# Redesigning a minibinder against a HicB family antitoxin

The target is a type II toxin-antitoxin system HicB family antitoxin from Lactobacillaceae.

Target sequence: MKQDIVTYPVILTEYNDELGHYYVVTSPNIKGLVTDGETITEALFNVKDAIATMLIGIKYPKVQDPRKWRLEKDQQTSWVTVNMTK

Starting binder, 93 residues: MSKSDAKKFKRLLKPAKRLIEKSSPEDIEVIIRQLIAYFRAFFEAAMKNNTDFEEFARLFEEFIPFVKGLKDVSEDAYKQLVKDYDKFKEKKQ

This is the structural model for those sequences.
């Protein structure tokens, strides 16, 4: 079976407010990607489904270099691997 | 679903505002369409489970500032959001 695996960089932003302590995942590499989780692990797990859904039926975006992104102090980057194989 | 789904949607509004402030009009449309998709999923879950319509109405009111900005950026997304809200109001009768 042929594997279709892609890896994209994302930004985790940490929040601690009236809605609790949580992380939101976004990416300049994948326009409109927005998801959340209560831990970094949960947020990164949740974003895989979101990425897979957004990439269905389109040409996969070119992978960007996250070292070129401007991060705020509440932000960090991570790499997310998504299995697009049906 | 419940307060958990509403809480998830609320968590995305502030980050979406940050992205919109730094984004081109084209990118803003994509962000707003994703927020609308999440809102619709929450709406459908709330209608199916017949739960917490008051919380749904409060979430819609918090979403209104984004709606008012949508018209200039994406008329189609604005029209779809209005349709969803009208459905919600009709179901509440």
């Amino acid at each position: 079976m042929k594997q279709d695996i892609v890896t994209y960089p994302v930004i985790l932003t940490e929040y601690n407010d009236e809605l609790g302590h949580y992380y939101v995942v976004t990416s300049p590499n994948i326009k409109g990607l927005v998801t959340d989780g209560e831990t970094i692990t949960e947020a990164l797990f949740n974003v895989k489904d979101a990425i897979a859904t957004m990439l269905i039926g389109i040409k996969y975006p070119k992978v960007q270099d996250p070292r070129k992104w401007r991060l705020e102090k509440d932000q960090q980057t991570s790499w997310v691997t998504v299995n697009m194989t049906k | 679903m419940s307060k958990s789904d509403a809480k998830k949607f609320k968590r995305l509004l502030k980050p979406a505002k940050r992205l919109i402030e730094k984004s081109s009009p084209e990118d803003i449309e994509v962000i707003i369409r994703q927020l609308i998709a999440y809102f619709r999923a929450f709406f459908e879950a709330a209608m199916k489970n017949n739960t917490d319509f008051e919380e749904f109405a409060r979430l819609f009111e918090e979403f209104i500032p984004f709606v008012k900005g949508l018209k200039d950026v994406s008329e189609d997304a604005y029209k779809q959001l209005v349709k969803d809200y009208d459905k919600f109001k009709e179901k509440k009768q």

Everything below is computed, not measured: a model predicts each variant's structure, and changes in binding are read from how it scores the interface.

## Round 1: K10V/Y38F

This round swaps Lys10 on the binder's helix 1 for valine and Tyr38 on helix 2 for phenylalanine. By the score, the pair is inferior to the starting design, which stays the best so far. The model doesn't settle on a trustworthy placement for either version, so there are no contacts to compare. What is certain is the chemistry removed: a positive charge at 10 and a hydroxyl at 38. Losing one or both may be the cost.

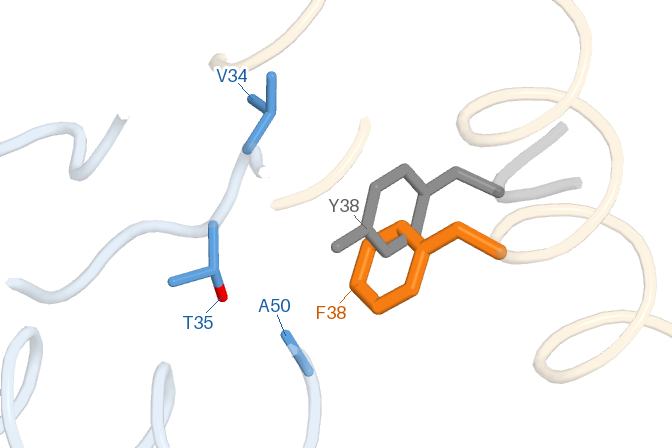
Close-up of Y38F, with the old side chain in gray, the new one in orange and the target's Val34, Thr35 and Ala50 in blue. Only one of the repeated predictions is pictured each time, with dashes for its possible hydrogen bonds; only those that persist from model to model count as bonds in the text.

## Round 2: L12I/P15F

Both swaps are on the binder's helix 1: Leu12 becomes isoleucine and Pro15 becomes phenylalanine. Predicted binding is weaker, and the starting design is kept. L12I only reshapes a greasy side chain, while P15F puts in a large aromatic ring. That bulk may be hard to accommodate, but with no dependable pose before or after, the contacts can't confirm it.

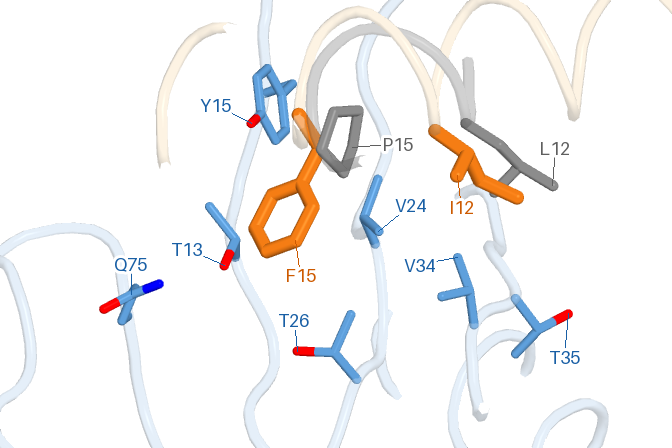
Close-up of P15F and L12I beside the target's Thr13, Tyr15, Val24, Thr26, Val34, Thr35 and Gln75.

## Round 3: R11L/I31V

Here Arg11 on helix 1 becomes leucine, and Ile31 on helix 2 becomes valine. The score hardly moves, so the starting design remains the one to beat. R11L trades a charge for a greasy side chain, and I31V trims a little bulk. Neither docked position is reliable, so it is unclear whether both swaps are neutral or whether a gain and a loss cancel.

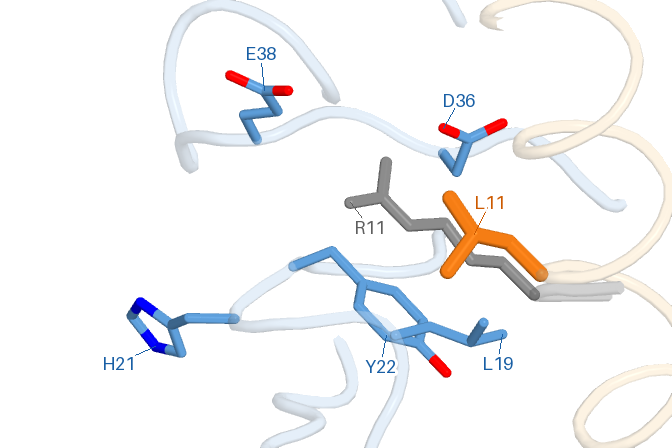
Close-up of R11L beside the target's Leu19, His21, Tyr22, Asp36 and Glu38.

## Round 4: K8L/Q34S

Lys8 on helix 1 changes to leucine, and Gln34 on helix 2 changes to serine. The variant scores below the starting design and is dropped. One swap deletes a positive charge, and the other shortens a polar side chain. Either could matter, perhaps the charge most, since this target carries many acidic residues. The model's uncertain docking leaves the question open.

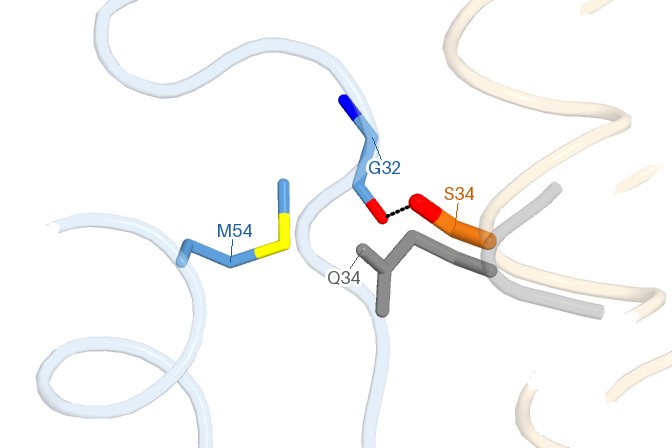
Close-up of Q34S beside the target's Gly32 and Met54.

## Round 5: R11M/K14I

Two basic residues on helix 1 turn greasy: Arg11 becomes methionine and Lys14 becomes isoleucine. This version is predicted to bind more weakly, and the starting design carries on. Together the swaps remove two positive charges, a plausible handicap against an acidic target. No firm contacts are available at either position to show which loss counts.

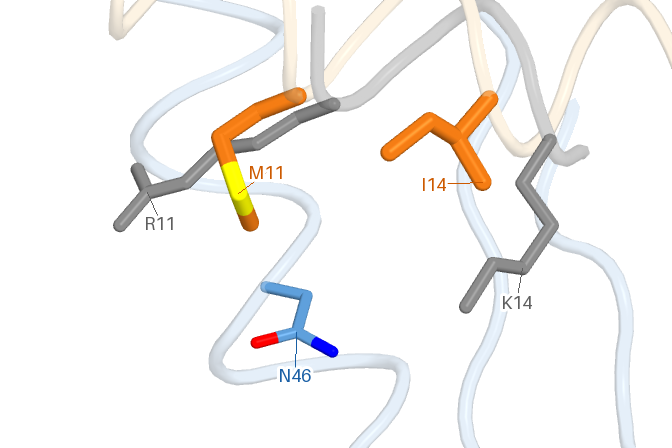
Close-up of R11M and K14I near the target's Asn46, with the old binder laid onto the new pose.

## Round 6: R11F/K22Y

Arg11 becomes phenylalanine, and Lys22, near the far end of helix 1, becomes tyrosine. The result is inferior by the score, so nothing is carried forward. Once more two positive charges go, this time replaced by aromatic rings. The added ring surface evidently doesn't make up for the change in this prediction, though without a confident complex the reason stays a guess.

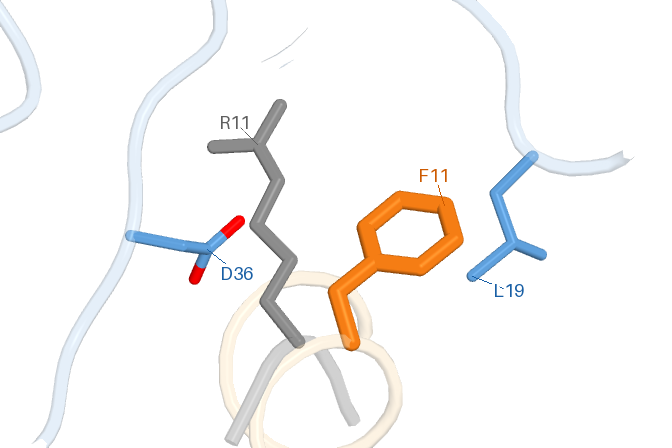
Close-up of R11F beside the target's Leu19 and Asp36, with the old binder laid onto the new pose.

## Round 7: R18N/Q34A

Arg18 on helix 1 becomes asparagine, and Gln34 on helix 2 becomes alanine. Predicted binding is weaker than for the starting design, which is retained. Asparagine is shorter than arginine and uncharged, while alanine can't hydrogen bond through its side chain. Both swaps therefore give up polar reach, a possible cause that the unsettled poses can't test.

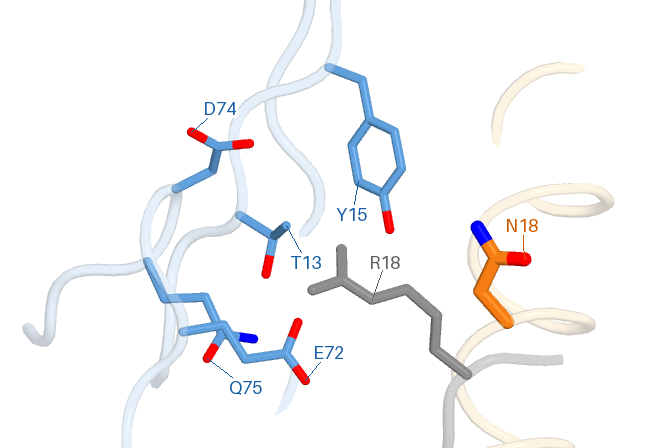
Close-up of R18N beside the target's Thr13, Tyr15, Glu72, Asp74 and Gln75.

## Round 8: K7E/L12E

Lys7 and Leu12, both on helix 1, are each swapped for glutamate. The double swap scores below the starting design and goes no further. It reverses one charge and puts another where there was a greasy side chain. Extra negative charge is likely to be unwelcome near an acidic surface, but no trusted contacts exist here to separate the two effects.

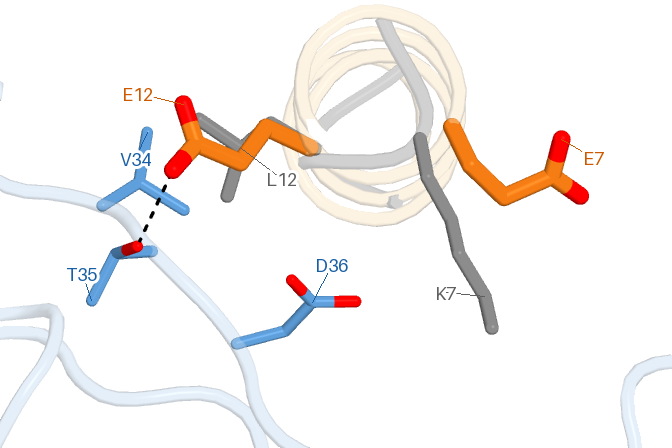
Close-up of L12E and K7E beside the target's Val34, Thr35 and Asp36, with the old binder laid onto the new pose.

## Round 9: R11L/V30Y

R11L returns, now paired with Val30 on helix 2 becoming tyrosine. This combination is predicted to bind more weakly, and the starting design holds its place. Since R11L made almost no difference beside I31V, the bulky tyrosine is a reasonable suspect. The partners differ, though, and the model offers no dependable contacts, so that is suspicion and not proof.

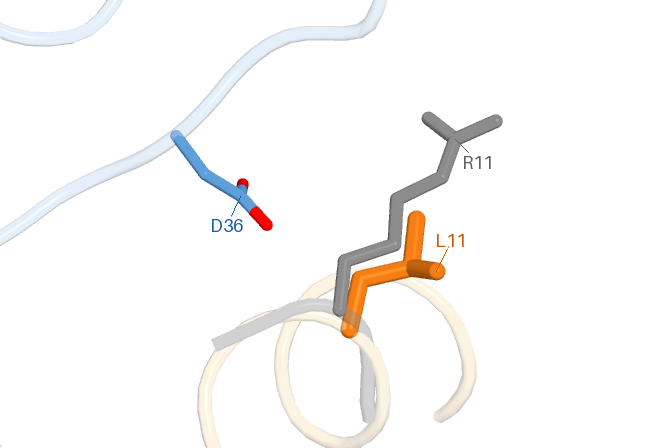
Close-up of R11L beside the target's Asp36, with the old binder laid onto the new pose.

## Round 10: K7P/P15I

One proline arrives on helix 1 as Lys7 is replaced, and another leaves as Pro15 becomes isoleucine. By the score the variant is inferior, and the starting design stands. Proline generally fits poorly within helices, so K7P may cost more than removing Pro15 gives back. Isoleucine's bulk at 15 is another candidate, and the uncertain placement can't decide between them.

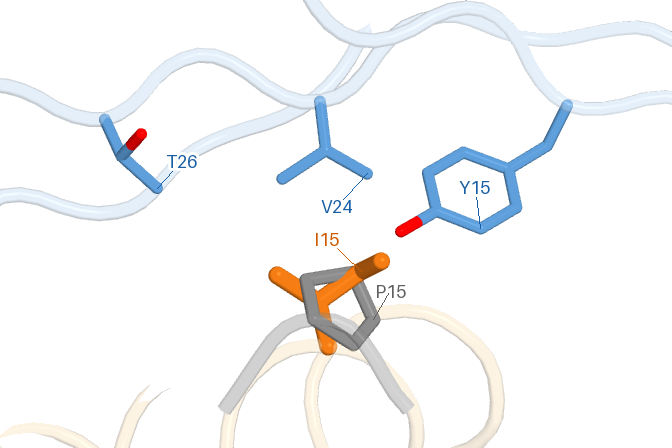
Close-up of P15I beside the target's Tyr15, Val24 and Thr26.

## Round 11: P15A/I31F

Pro15 becomes alanine on helix 1, and Ile31 becomes phenylalanine on helix 2. The pair is superior by the score and becomes the best design so far. The model now also places the binder with confidence: Ala15 sits against the target's Val24, and Phe31 covers Gly32 and Val34. A small residue on one helix and an aromatic ring on the other appear to suit this greasy stretch, though the swaps came together and can't be credited separately.

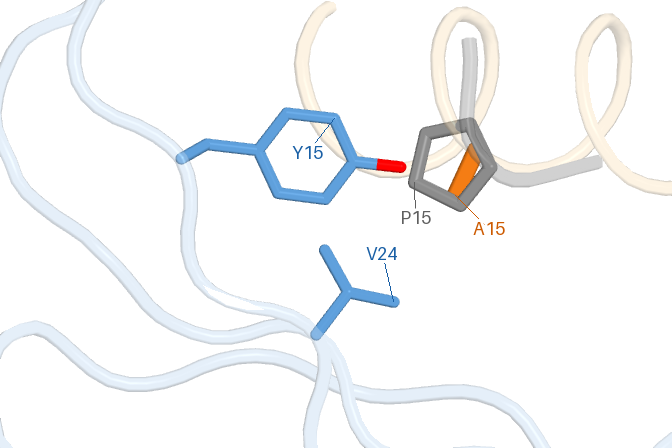
Close-up of P15A beside the target's Tyr15 and Val24.

## Round 12: K7S/R18Y

Built on that new best, this round turns Lys7 into serine and Arg18 into tyrosine, both on helix 1. Predicted binding is far weaker, and the swaps are discarded. Lys7 had only grazed the target's Leu19, but Arg18 had formed salt bridges with Glu72 and Asp74. Tyrosine has no positive charge to keep those, which may explain much of the drop. The confident placement disappears too.

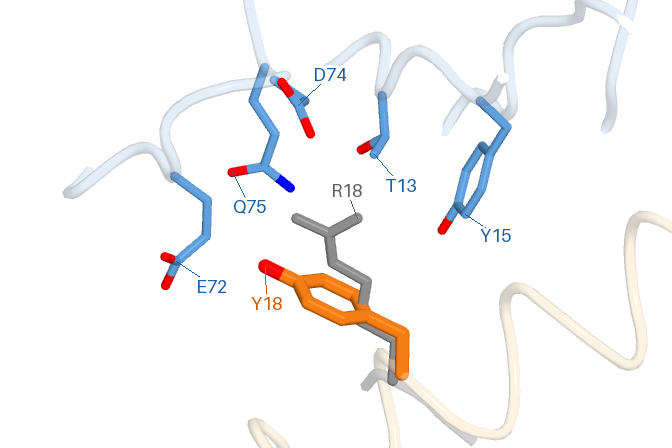
Close-up of R18Y beside the target's Thr13, Tyr15, Glu72, Asp74 and Gln75.

## Round 13: K10E/R18H

Lys10 becomes glutamate and Arg18 becomes histidine, again on helix 1. The variant scores below the best design so far, which is unchanged. Glu10 still lies against the target's Leu19, as Lys10 did, but His18 only brushes Tyr15 and the salt bridges to Glu72 and Asp74 are gone. Binder Lys8 also loses its salt bridge with Asp36. New contacts from Lys3 to Glu38 and from Lys7 to Leu19 don't compensate, probably because so much charge pairing is lost.

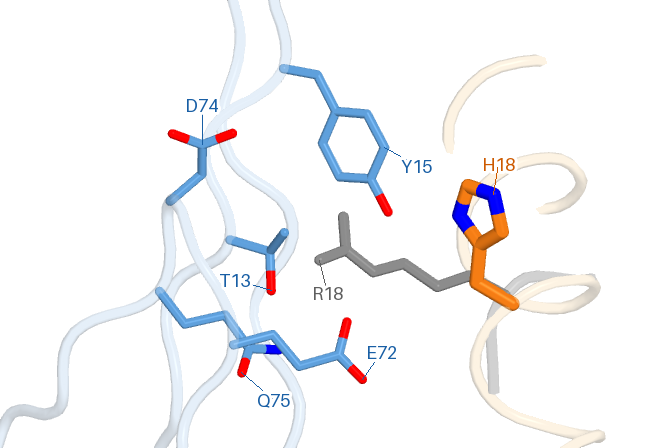
Close-up of R18H beside the target's Thr13, Tyr15, Glu72, Asp74 and Gln75.

## Round 14: K7L/K8R

Neighbors at the start of helix 1 change: Lys7 to leucine and Lys8 to arginine. This version is predicted to bind more tightly and becomes the best design so far. Where Lys7 made only slight contact with the target's Leu19, Leu7 rests firmly against it, a natural greasy match. Arg8 keeps the salt bridge to Asp36. Leu12 now touches Asp36 as well, while Arg11 gives up its own salt bridge there. The shares of the two swaps remain unknown.

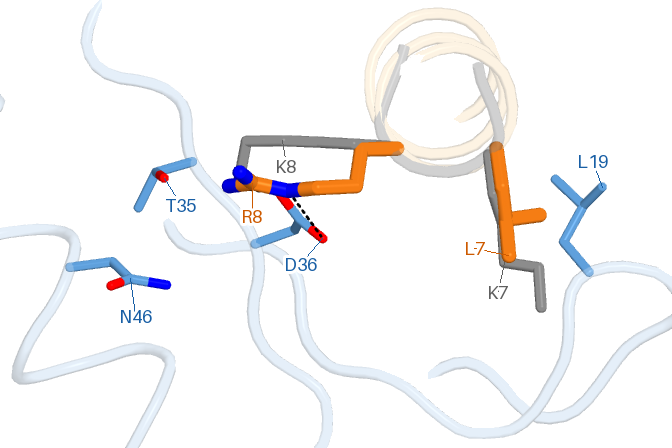
Close-up of K8R and K7L beside the target's Leu19, Thr35, Asp36 and Asn46.

## Round 15: L12A/A15G

Two helix 1 side chains shrink: Leu12 to alanine and Ala15 to glycine. The score falls below that of the best design so far, which is kept. Leu12 had covered the target's Thr35 and Asp36, whereas Ala12 just grazes Val34. Gly15 likewise keeps only light contact with Val24 and Tyr15. Binder residues Arg11, Lys14 and Arg18 pick up contacts with Asp36, Tyr15 and Thr13, but the lost side-chain surface seems to matter more.

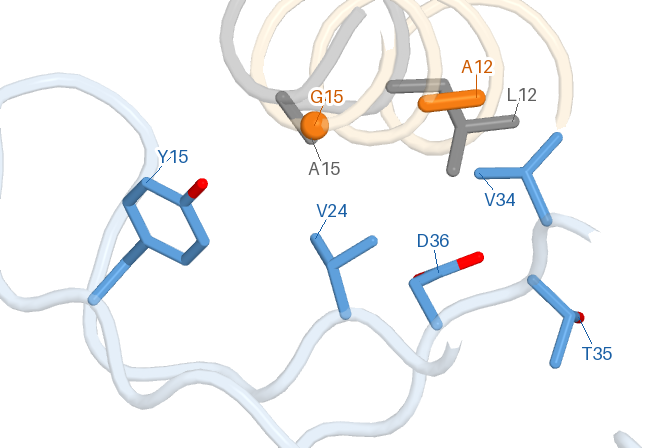
Close-up of L12A and A15G beside the target's Tyr15, Val24, Val34, Thr35 and Asp36.

## Round 16: V30A/Q34T

On helix 2, Val30 becomes alanine and Gln34 becomes threonine. Predicted binding is stronger, and both swaps are carried forward. Ala30 still rests on the target's Lys31, as valine did. Gln34 had lain against Gly32; Thr34 instead hydrogen bonds to that residue's backbone and touches Val34. Threonine's mix of hydroxyl and methyl may suit both neighbors. Binder Asp27 loses its packing against Lys31, evidently an affordable change.

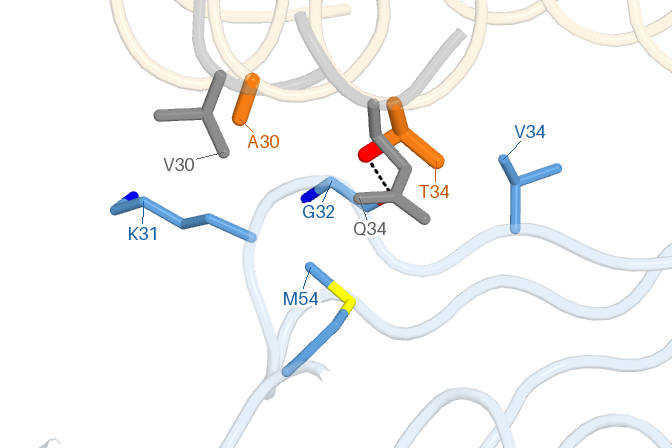
Close-up of Q34T and V30A beside the target's Lys31, Gly32, Val34 and Met54.

## Round 17: L12S/A30D

Leu12 on helix 1 becomes serine, and Ala30 on helix 2 becomes aspartate. The variant is far inferior by the score, so the best design so far stays put. Ser12 gives up the cover over the target's Thr35 and Asp36 and merely brushes Val34. Asp30 makes only light contact with Lys31, despite the opposite charges. Thr34 also loses its hydrogen bond to the Gly32 backbone. New contacts from Arg8 and Arg11 to Asp36 don't rescue it; a small polar residue probably can't replace leucine's greasy surface.

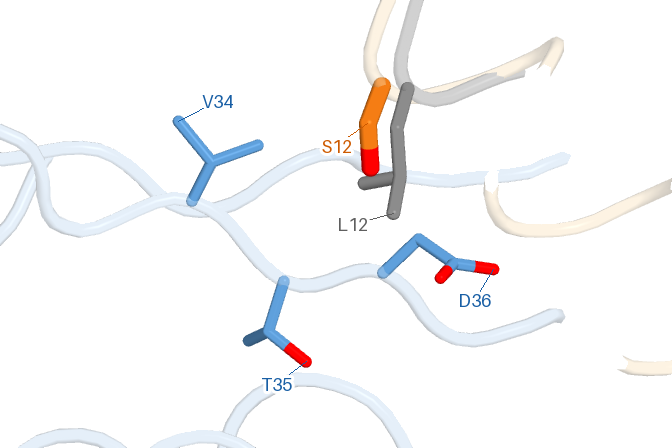
Close-up of L12S beside the target's Val34, Thr35 and Asp36.

## Round 18: D27E/A77L

Asp27 on helix 2 lengthens to glutamate, and Ala77 on helix 4 becomes leucine. The pair scores above the best design so far and replaces it. Asp27 had a salt bridge with the target's Lys31; Glu27 lies against that lysine instead. Residue 77 has no lasting contact with the target in either version. Elsewhere, Arg18 gains a hydrogen bond to Tyr15, and Tyr38 gains one to Thr35. These may help, but the contacts don't show how either swap would bring them about.

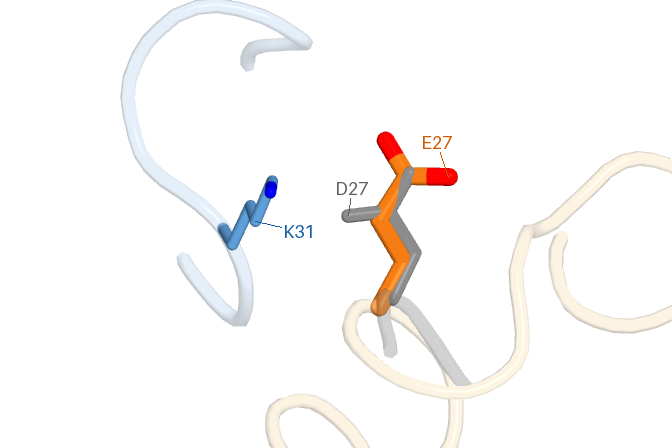
Close-up of D27E beside the target's Lys31.

## The final design

The round 18 design is the best overall, and its predicted binding is far stronger than the starting design's. It carries P15A, I31F, K7L, K8R, V30A, Q34T, D27E and A77L.

Final binder: MSKSDALRFKRLLKAAKRLIEKSSPEEIEAFIRTLIAYFRAFFEAAMKNNTDFEEFARLFEEFIPFVKGLKDVSEDLYKQLVKDYDKFKEKKQ

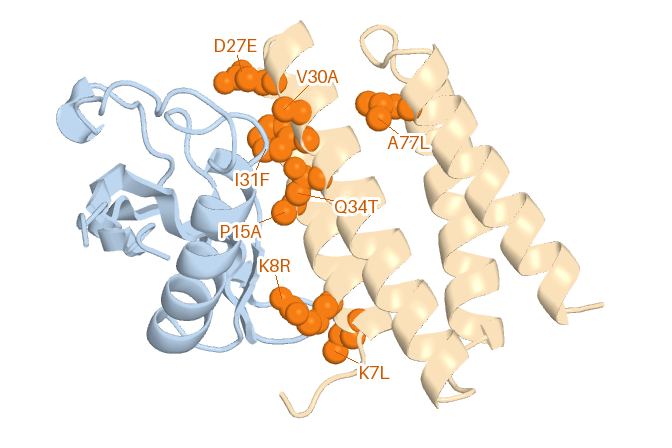
The whole final complex, with the target in pale blue, the binder in pale orange and the side chains that differ from the start as orange spheres.

## What this target wants from a binder

The predictions favor a binder that lays two helices on the target, with basic residues facing its acids and greasy ones filling the gaps between.

On helix 1, position 18 calls for arginine, which pairs with Glu72 and Asp74; asparagine, tyrosine and histidine all came in weaker rounds. Position 8 favors a positive charge facing Asp36. Arg11 and Lys14 also pair with acids in the final model, though R11L alongside I31V cost almost nothing, so the need at 11 is less certain. Position 12 wants leucine: isoleucine, glutamate, alanine and serine all appeared in losing pairs. Position 15 favors alanine, with glycine perhaps too small and phenylalanine or isoleucine perhaps too large. Leucine at 7 suits the target's Leu19.

On helix 2, phenylalanine at 31 covers Gly32, and threonine at 34 bonds to that glycine's backbone while touching Val34. Position 30 favors small, uncharged alanine beside Lys31, over tyrosine or aspartate. Tyr38 is worth keeping for its hydrogen bonds to Thr35 and the backbone of Val34.

The things to avoid are stripping positive charge from helix 1 without a greasy partner waiting, adding negative charge there, and shrinking Leu12. Because every round changed two residues at once, these are leanings, best tested one swap at a time.